# Side-chain replacements in a minibinder against tRNA-(guanine-N1)-methyltransferase

The surface of tRNA-(guanine-N1)-methyltransferase covered by the binder consisted mainly of loops. One part presented a methionine and two histidines, and another mixed aromatic, aliphatic and charged side chains. All structures and binding outcomes described here were predicted computationally, not measured.

Target sequence: MPENDWIQVIKADELLGQGMVAVFPKGLPVLLISKTTDEIYALANKCPHMGCPVSRGRLEGYILKCPCHDWRFDIRTGVFLDAPELSLRSYEWKIEEGGVFVKI

Starting 90-residue minibinder: QELSEDSAGEYYYAFMNAGKSEEEAEEYRNNYSDEEFIEKAEDLIEKMENDELTEEERRKFSYVERLLPRADFIRLLRAMLRYLRRKLSQ

Backbone model:
């Protein structure tokens, strides 16, 4: 089984300035969301419904709405609000020396 | 340990589009219908529970089945069906 790696995906100040950014570590679609400098969420950027990039959606508080078919997800857990068995995968993240890393 | 606890959503999408080219998967998404999905998902669950997948169907879906146990996949399909039926009844 391959080991997971820490991949730097963006500078921390850049993520904070943009708030929500799509990145592609090892070709995997990942969405980063920064509520504050220390409150970051890393989720799969692919709706479990039909694969729509959820980064094209709208975030209101902690609820991310995919624009394609209006699925709503809680970014803190990744779960689809109307059927929590369906979810966006969460990824581990860290900030080191000004860079944001995701474990892939 | 299986990858199912990491993100059921990734495997759900992969299973629904198993064997499709990128163009075919995009066409599937663009022509999505709740009613057609329900019909196909019900048929798929029945085939899986009764071990009635054809050899071609089994080959087509084998990658996903190695990563997400069949019982877990059926559970996710049923969750989707419950949601979609409720949505359509409104």
């Amino acid at each position: 089984m391959p080991e997971n790696d820490w991949i730097q995906v963006i500078k921390a100040d850049e993520l904070l300035g943009q708030g929500m950014v799509a990145v592609f570590p090892k070709g995997l679609p990942v969405l980063l969301i920064s509520k504050t400098t220390d409150e970051i969420y890393a989720l799969a950027n692919k709706c479990p419904h039909m694969g729509c990039p959820v980064s094209r959606g709208r975030l209101e508080g902690y609820i991310l709405k995919c624009p394609c078919h209006d699925w709503r997800f809680d970014i803190r857990t990744g779960v689809f609000l109307d059927a929590p068995e369906l979810s966006l995968r969460s990824y581990e993240w860290k900030i080191e020396e000004g860079g944001v890393f995701v474990k892939i | 340990q299986e990858l199912s606890e990491d993100s059921a959503g990734e495997y759900y999408y992969a299973f629904m589009n198993a064997g499709k080219s990128e163009e075919e998967a995009e066409e599937y998404r663009n022509n999505y219908s709740d009613e057609e999905f329900i019909e196909k998902a019900e048929d798929l669950i029945e085939k899986m529970e009764n071990d009635e997948l054809t050899e071609e169907e089994r080959r087509k879906f084998s990658y996903v089945e190695r990563l997400l146990p069949r019982a877990d996949f059926i559970r996710l399909l049923r969750a989707m069906l419950r949601y979609l039926r409720r949505k359509l009844s409104q």

Each mutant was made from the incumbent, the best design at that point. All replacements were in the binder.

## Y28F, Y32Q and R82V

Binder Y28 lay against target M50, Y32 hydrogen-bonded to target H49 and touched M50 and H69, and binder R82 formed a salt bridge with target E85. Predicted binding was weaker after these replacements. The mutant could not be placed reliably, perhaps because it gave up both an aromatic ring and a charge pair.

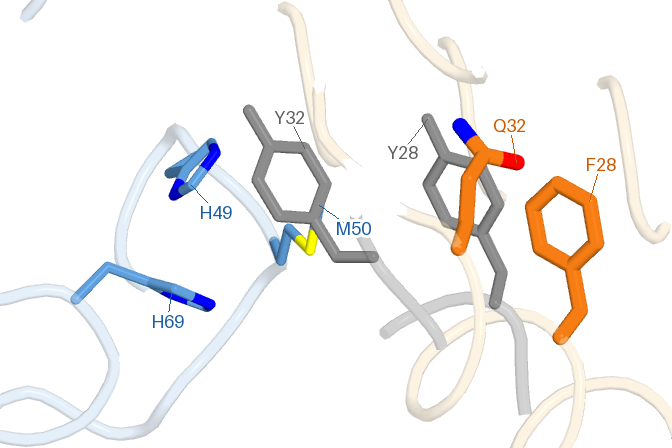
Y32Q and Y28F, with old side chains in gray, new ones in orange and target H49, M50 and H69 in blue. The close-ups each come from a single predicted structure, whose polar contacts are dashed; only those that persist from model to model count as bonds in the text.

## D6E, S7E and M80Q

Binder D6 rested on target R89, which S7 grazed, while binder M80 contacted target H49, W71 and L86. Predicted affinity fell. With the mutant's position uncertain, no single replacement could be blamed.

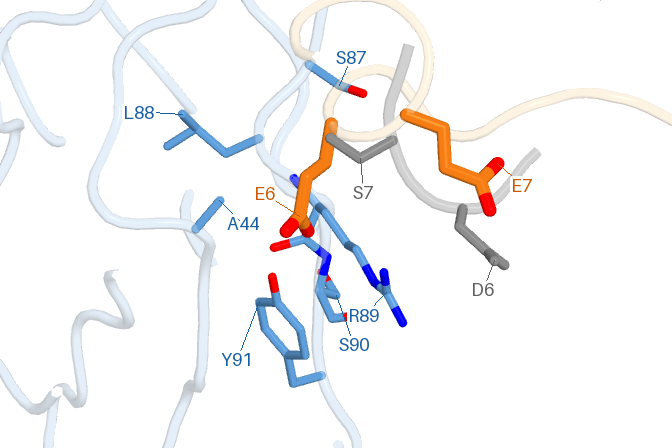
D6E and S7E, overlaid on the earlier pose, near target S87, L88 and R89.

## G9L, Y11L and R29A

Binder G9 skimmed target P48, Y11 had no consistent partner, and R29 lay along target M50, hydrogen-bonding to its backbone. The combination was expected to reduce affinity. No dependable complex emerged, possibly because alanine cannot supply that side-chain hydrogen bond.

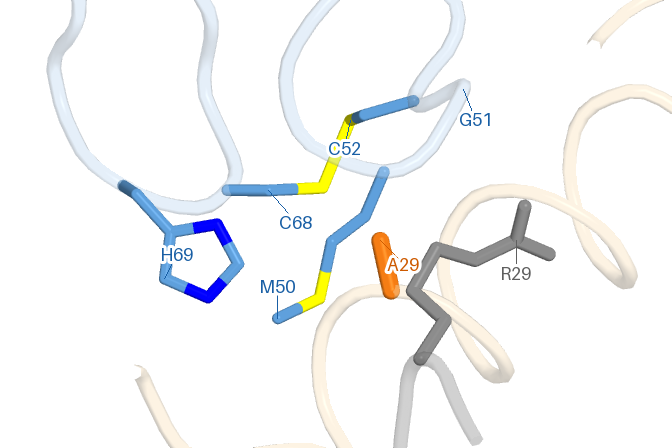
R29A beside target M50, G51, C52, C68 and H69.

## R29P, R82M and Y83E

Binder R29 held the target M50 backbone, R82 paired with target E85, and Y83 lay against target W71, F80 and D82. Predicted affinity fell sharply, and the new contacts were unresolved. Proline may have distorted helix 2, and glutamate would be a poor partner for an aromatic patch bordered by aspartate.

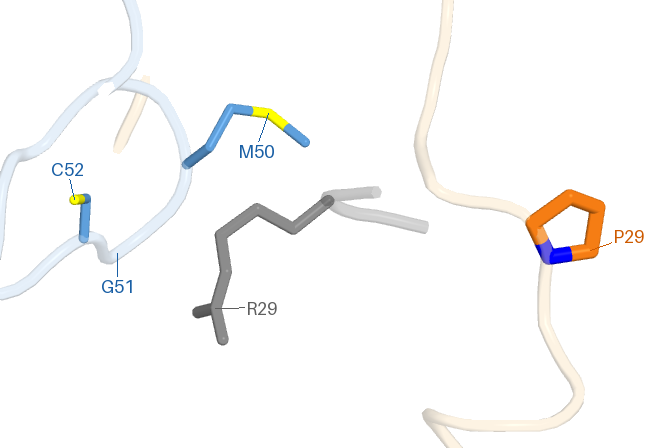
R29P, overlaid on the earlier pose, beside target M50, G51 and C52.

## R29E, L76M and R86N

Binder R29 and R86 hydrogen-bonded to the target backbone at M50 and D82, respectively, and binder L76 touched target E85 and L86. This mutant had weaker predicted binding and no well-defined placement. Shorter side chains may have failed to reproduce the arginines' backbone bonds.

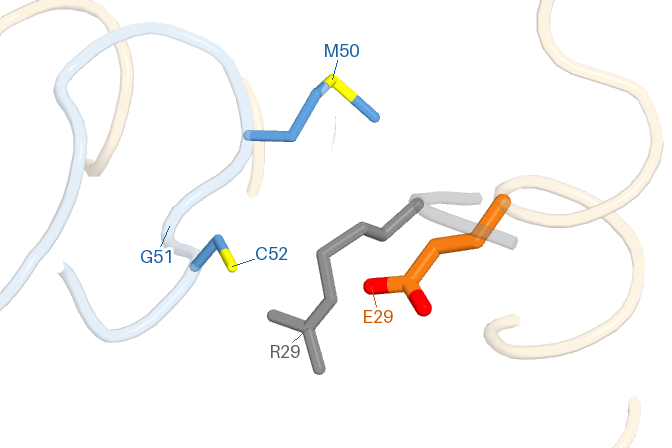
R29E near target M50, G51 and C52.

## Y32L and M80G

Binder Y32 and M80 both met target H49, the former also reaching target M50 and H69, the latter W71 and L86. Predicted binding was far weaker, and the interface was left uncertain. Glycine may have both emptied a contact site and loosened helix 5, although its effect was not isolated.

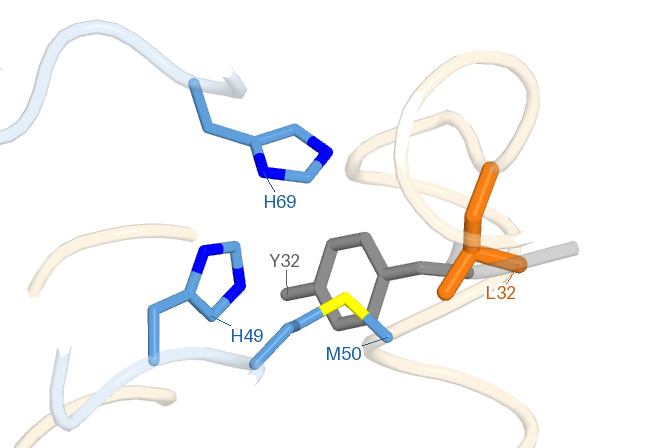
Y32L with target H49, M50 and H69.

## Y28F, L76F and R82P

Binder Y28 touched target M50, L76 met target E85 and L86, and R82 paired with that same glutamate. Replacing them lowered predicted affinity. The model settled on no trustworthy arrangement, and proline, which interrupts helical hydrogen bonding, was a plausible contributor.

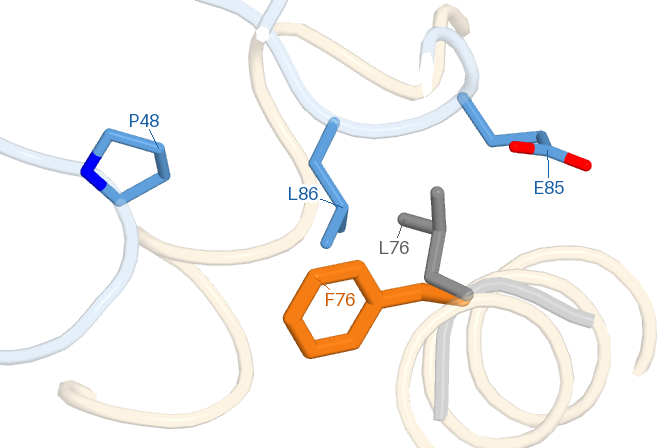
L76F, overlaid on the earlier pose, near target P48, E85 and L86.

## Y13R and R75H

Binder Y13 leaned on target K46 and M50, whereas binder R75 made no lasting contact. The pair was expected to reduce affinity. New contacts could not be assigned, but an arginine near target K46 could have introduced repulsion.

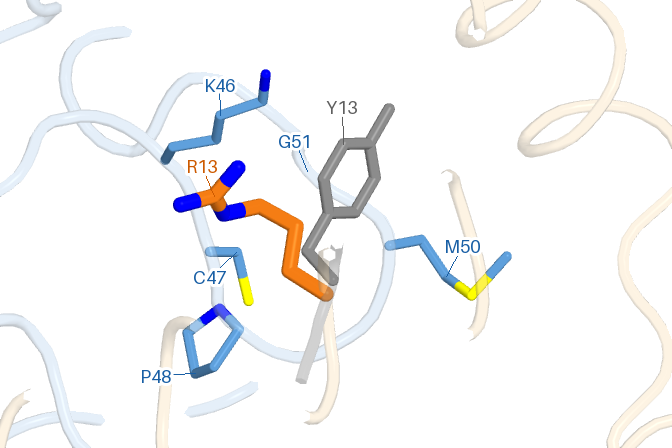
Y13R beside target K46, P48 and M50.

## S7A, M80L and R86E

Binder S7 brushed target R89, M80 sat against target H49, W71 and L86, and binder R86 bonded to the target D82 backbone. Predicted affinity dropped, with no reliable binding geometry. Glutamate could not donate that bond and may have been repelled by the aspartate.

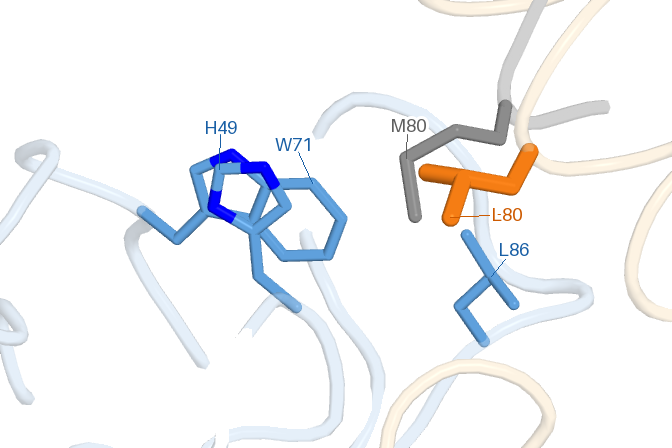
M80L among target H49, W71 and L86.

## M80F, Y83W and L88A

Binder M80 and Y83 shared target W71 and covered its neighbours, while binder L88 had no stable partner. A large fall in predicted affinity followed. The complex was too uncertain to interpret, though two enlarged side chains may have crowded this patch.

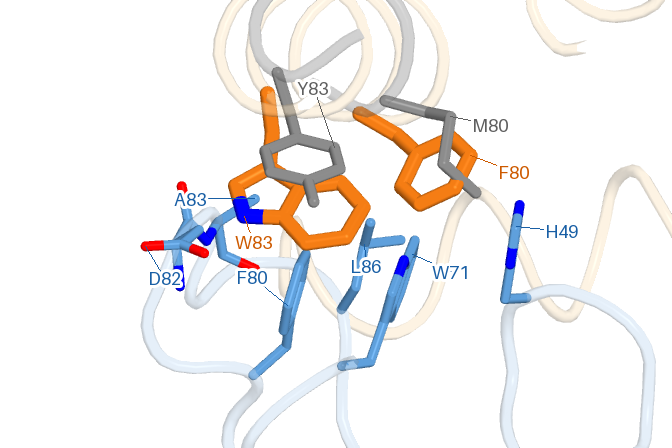
Y83W and M80F, overlaid on the earlier pose, with target H49, W71, F80 and D82.

## Y28I, R29Y and R75L

Binder Y28 and R29 both engaged target M50, and binder R75 lacked a regular contact. Predicted binding became much weaker. No convincing placement was found, and loss of the R29 hydrogen bond was again a possible cause.

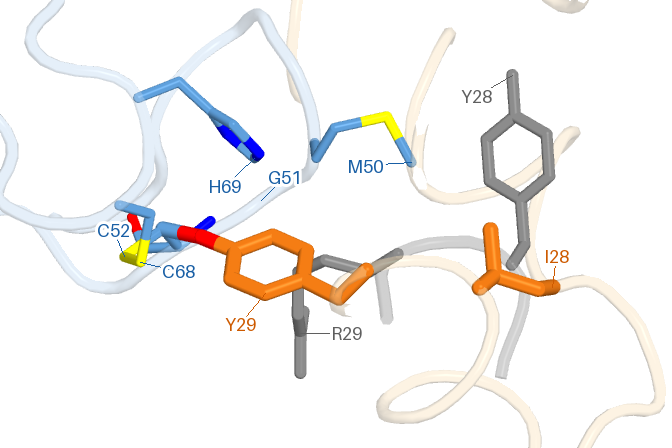
R29Y and Y28I near target M50, C52, C68 and H69.

## D6Y, R29L and A79Y

Binder D6, R29 and A79 contacted target R89, M50 and E85, respectively. Predicted affinity fell, leaving the starting design as incumbent. The mutant's orientation was unclear; added tyrosine bulk or the missing arginine could have been responsible.

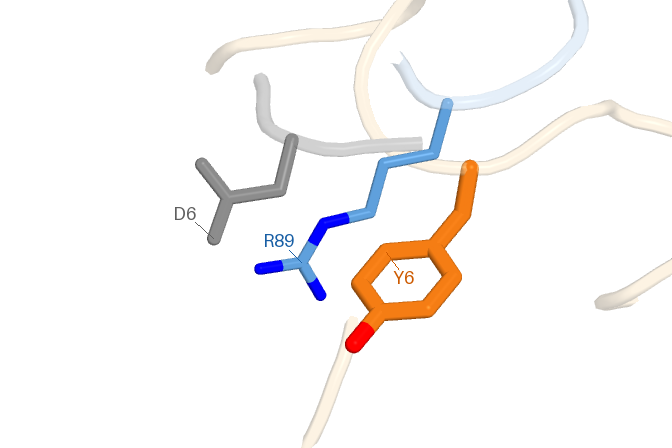
D6Y, overlaid on the earlier pose, beside target R89.

## E5S and L67S

Neither binder E5, in helix 1, nor L67, in helix 4, touched the target consistently. Predicted binding was stronger, and this mutant became the incumbent. Binder S5 grazed target E85 and L86, while S67 remained unengaged. Binder M80 lost contact with target L86, and binder R82 lost its salt bridge. Removing a negative charge near target E85 may have helped, but the contacts did not readily explain the gain.

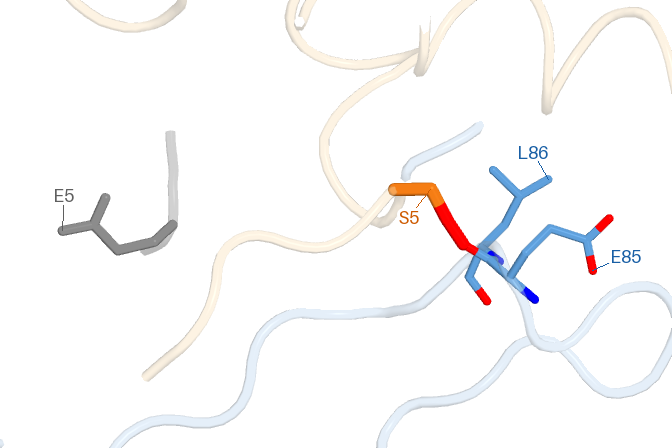
E5S near target E85 and L86, with the old binder overlaid on the new pose.

## S5P and S67L

Binder S5 lightly touched target E85 and L86, and S67, here returned to leucine, had no regular partner. Predicted affinity fell, so both serines stayed. Neither new residue engaged the target, and binder R29 no longer lay near the like-charged target R56. These contacts did not explain the loss, which might have reflected altered helix shape or packing.

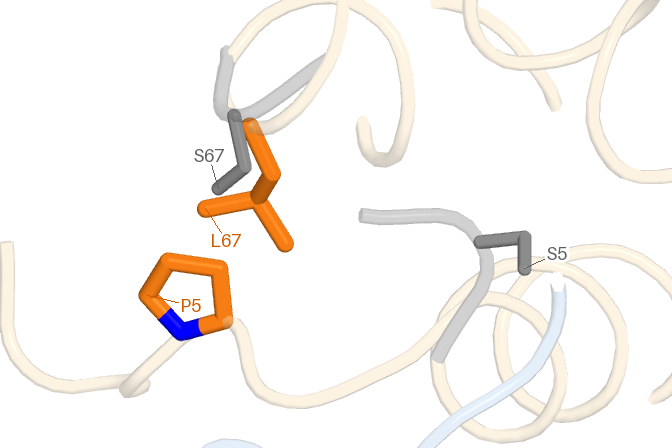
S5P and S67L, with the old binder overlaid on the new pose.

## D6E, Y32V and M80N

In the incumbent, D6 touched target S87, L88 and R89 and bonded to the R89 backbone. Binder Y32 hydrogen-bonded to target H49 and touched M50 and H69, while binder M80 met target H49 and W71. The replacements were expected to enhance affinity, and all were carried forward.

Binder E6 only brushed target S87, V32 rested on target M50, and N80 skimmed target P48, H49, W71 and L86. Elsewhere, binder F37 gained contact with target H49, and A79 with target L86. Smaller residues at 32 and 80 may have let the binder resettle, although the Y32L and M80G result suggested that shrinking alone was insufficient.

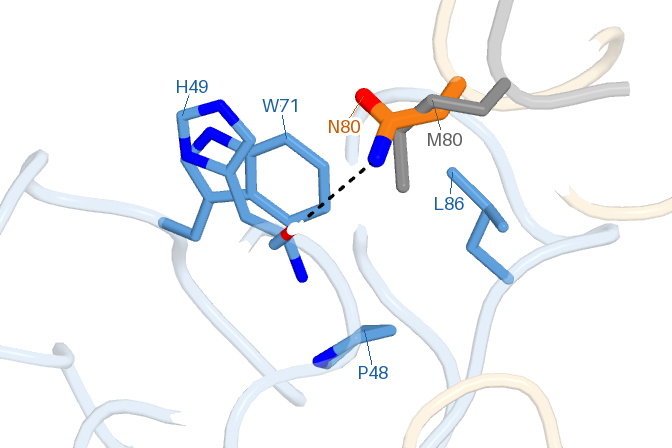
M80N among target P48, H49, W71 and L86.

## E6D and F37K

Binder E6 made a glancing contact with target S87, and F37, in helix 3, covered target H49 and M50. Predicted binding was far weaker, with no credible docking arrangement. Because earlier incumbents had accommodated D6, exchanging the aromatic ring for a charged lysine was the likelier cause.

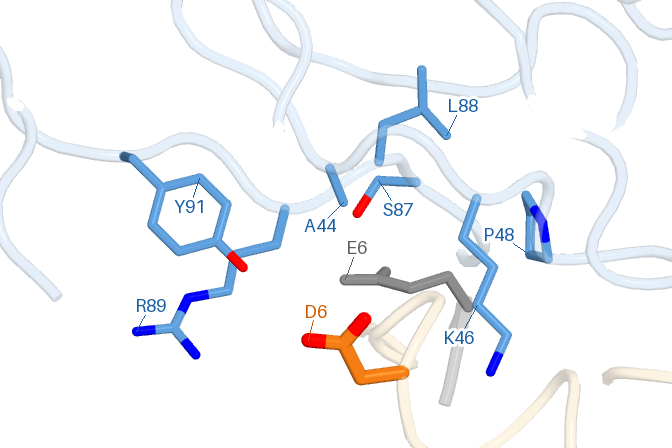
E6D near target K46, S87, L88 and R89.

## E2P, Y13F and K60Y

Binder Y13 lay on target M50, while binder E2 and K60 had no persistent contacts. Predicted affinity rose, making this mutant the incumbent. Binder F13 kept the M50 contact, and P2 and Y60 stayed unengaged. Binder R29 gained target C68 and H69, whereas Y28 left target M50. The hydroxyl at position 13 appeared dispensable, but the gain could not be assigned to one replacement.

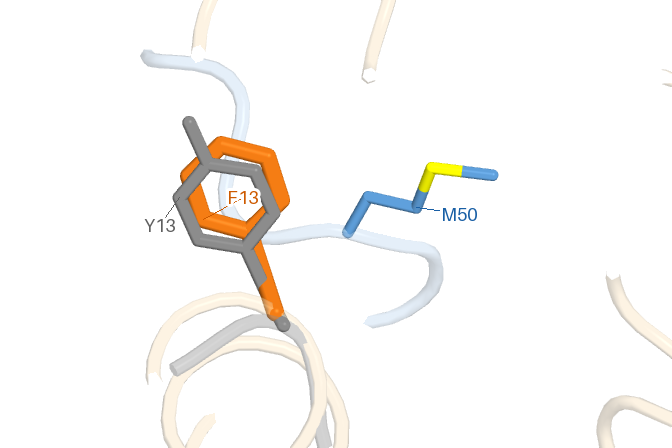
Y13F against target M50.

## E26K, Y83M and L84H

Binder E26 formed a salt bridge with target R56, Y83 covered target W71, F80, D82 and A83, and binder L84 grazed target H49. Predicted affinity fell steeply. Binder K26 found no steady partner, M83 no longer reached target A83, R29 lost its hydrogen bond to the target M50 backbone, and F37 left target H49. These losses apparently outweighed a new hydrogen bond from binder H84 to target H49 and contact between binder L76 and target L86.

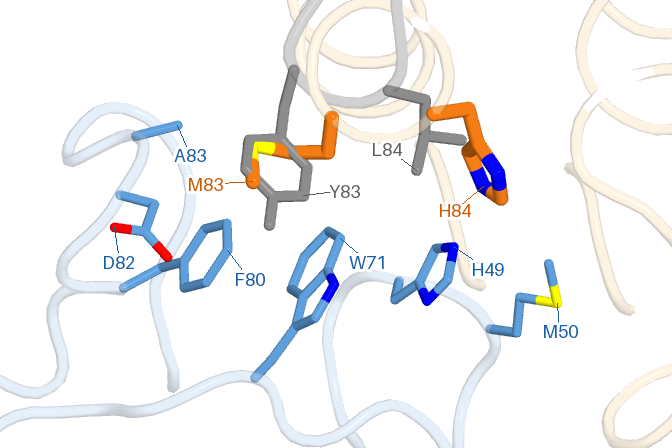
Y83M and L84H with target H49, W71, F80, D82 and A83.

## E26Y, L76F and L84E

Binder E26 paired with target R56, L76 lightly touched target E85 and L86, and binder L84 just reached target H49. The replacements were expected to reduce affinity greatly. No secure interface was predicted, and removal of the salt bridge was one possible explanation.

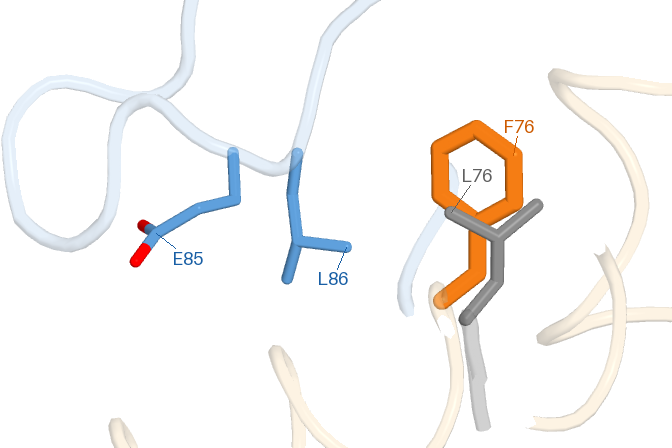
L76F beside target E85 and L86.

## The final design and the target's preferences

The best design carried E2P, E5S, D6E, Y13F, Y32V, K60Y, L67S and M80N. Its predicted binding was far stronger than that of the starting design, and its interface was modelled with confidence.

Final sequence: QPLSSESAGEYYFAFMNAGKSEEEAEEYRNNVSDEEFIEKAEDLIEKMENDELTEEERRYFSYVERSLPRADFIRLLRANLRYLRRKLSQ

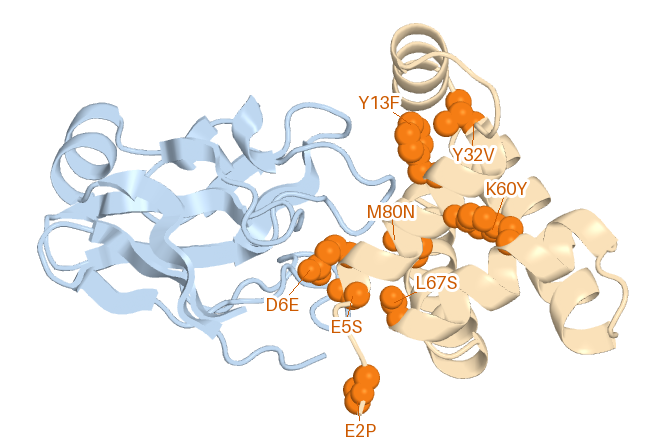
The final complex, with the target in pale blue, the binder in pale orange and side chains differing from the start as orange spheres.

The predictions favored nonpolar cover for target M50 from binder F13, V32 and F37, with F37 also meeting target H49. They favored arginine at binder position 29, bonding to the target M50 backbone, and tyrosine at 83, against target W71 and F80. Every mutant altering either position had weaker predicted binding, although each also carried other replacements.

Polar side chains completed the favored interface. In the final model, binder E26 and R82 formed salt bridges with target R56 and E85, respectively, and binder E6, N80 and R86 hydrogen-bonded to the target backbone at R89, P48 and D82. Binder E10 touched target K46, and the small A79 fitted against target E85 and L86.

With the caution that replacements were always tested in groups, the predictions argued against introducing proline within binder helices, positive charge at 13, 26 or 37, acidic residues at 83 or 86, and glycine or a bulky ring at 80.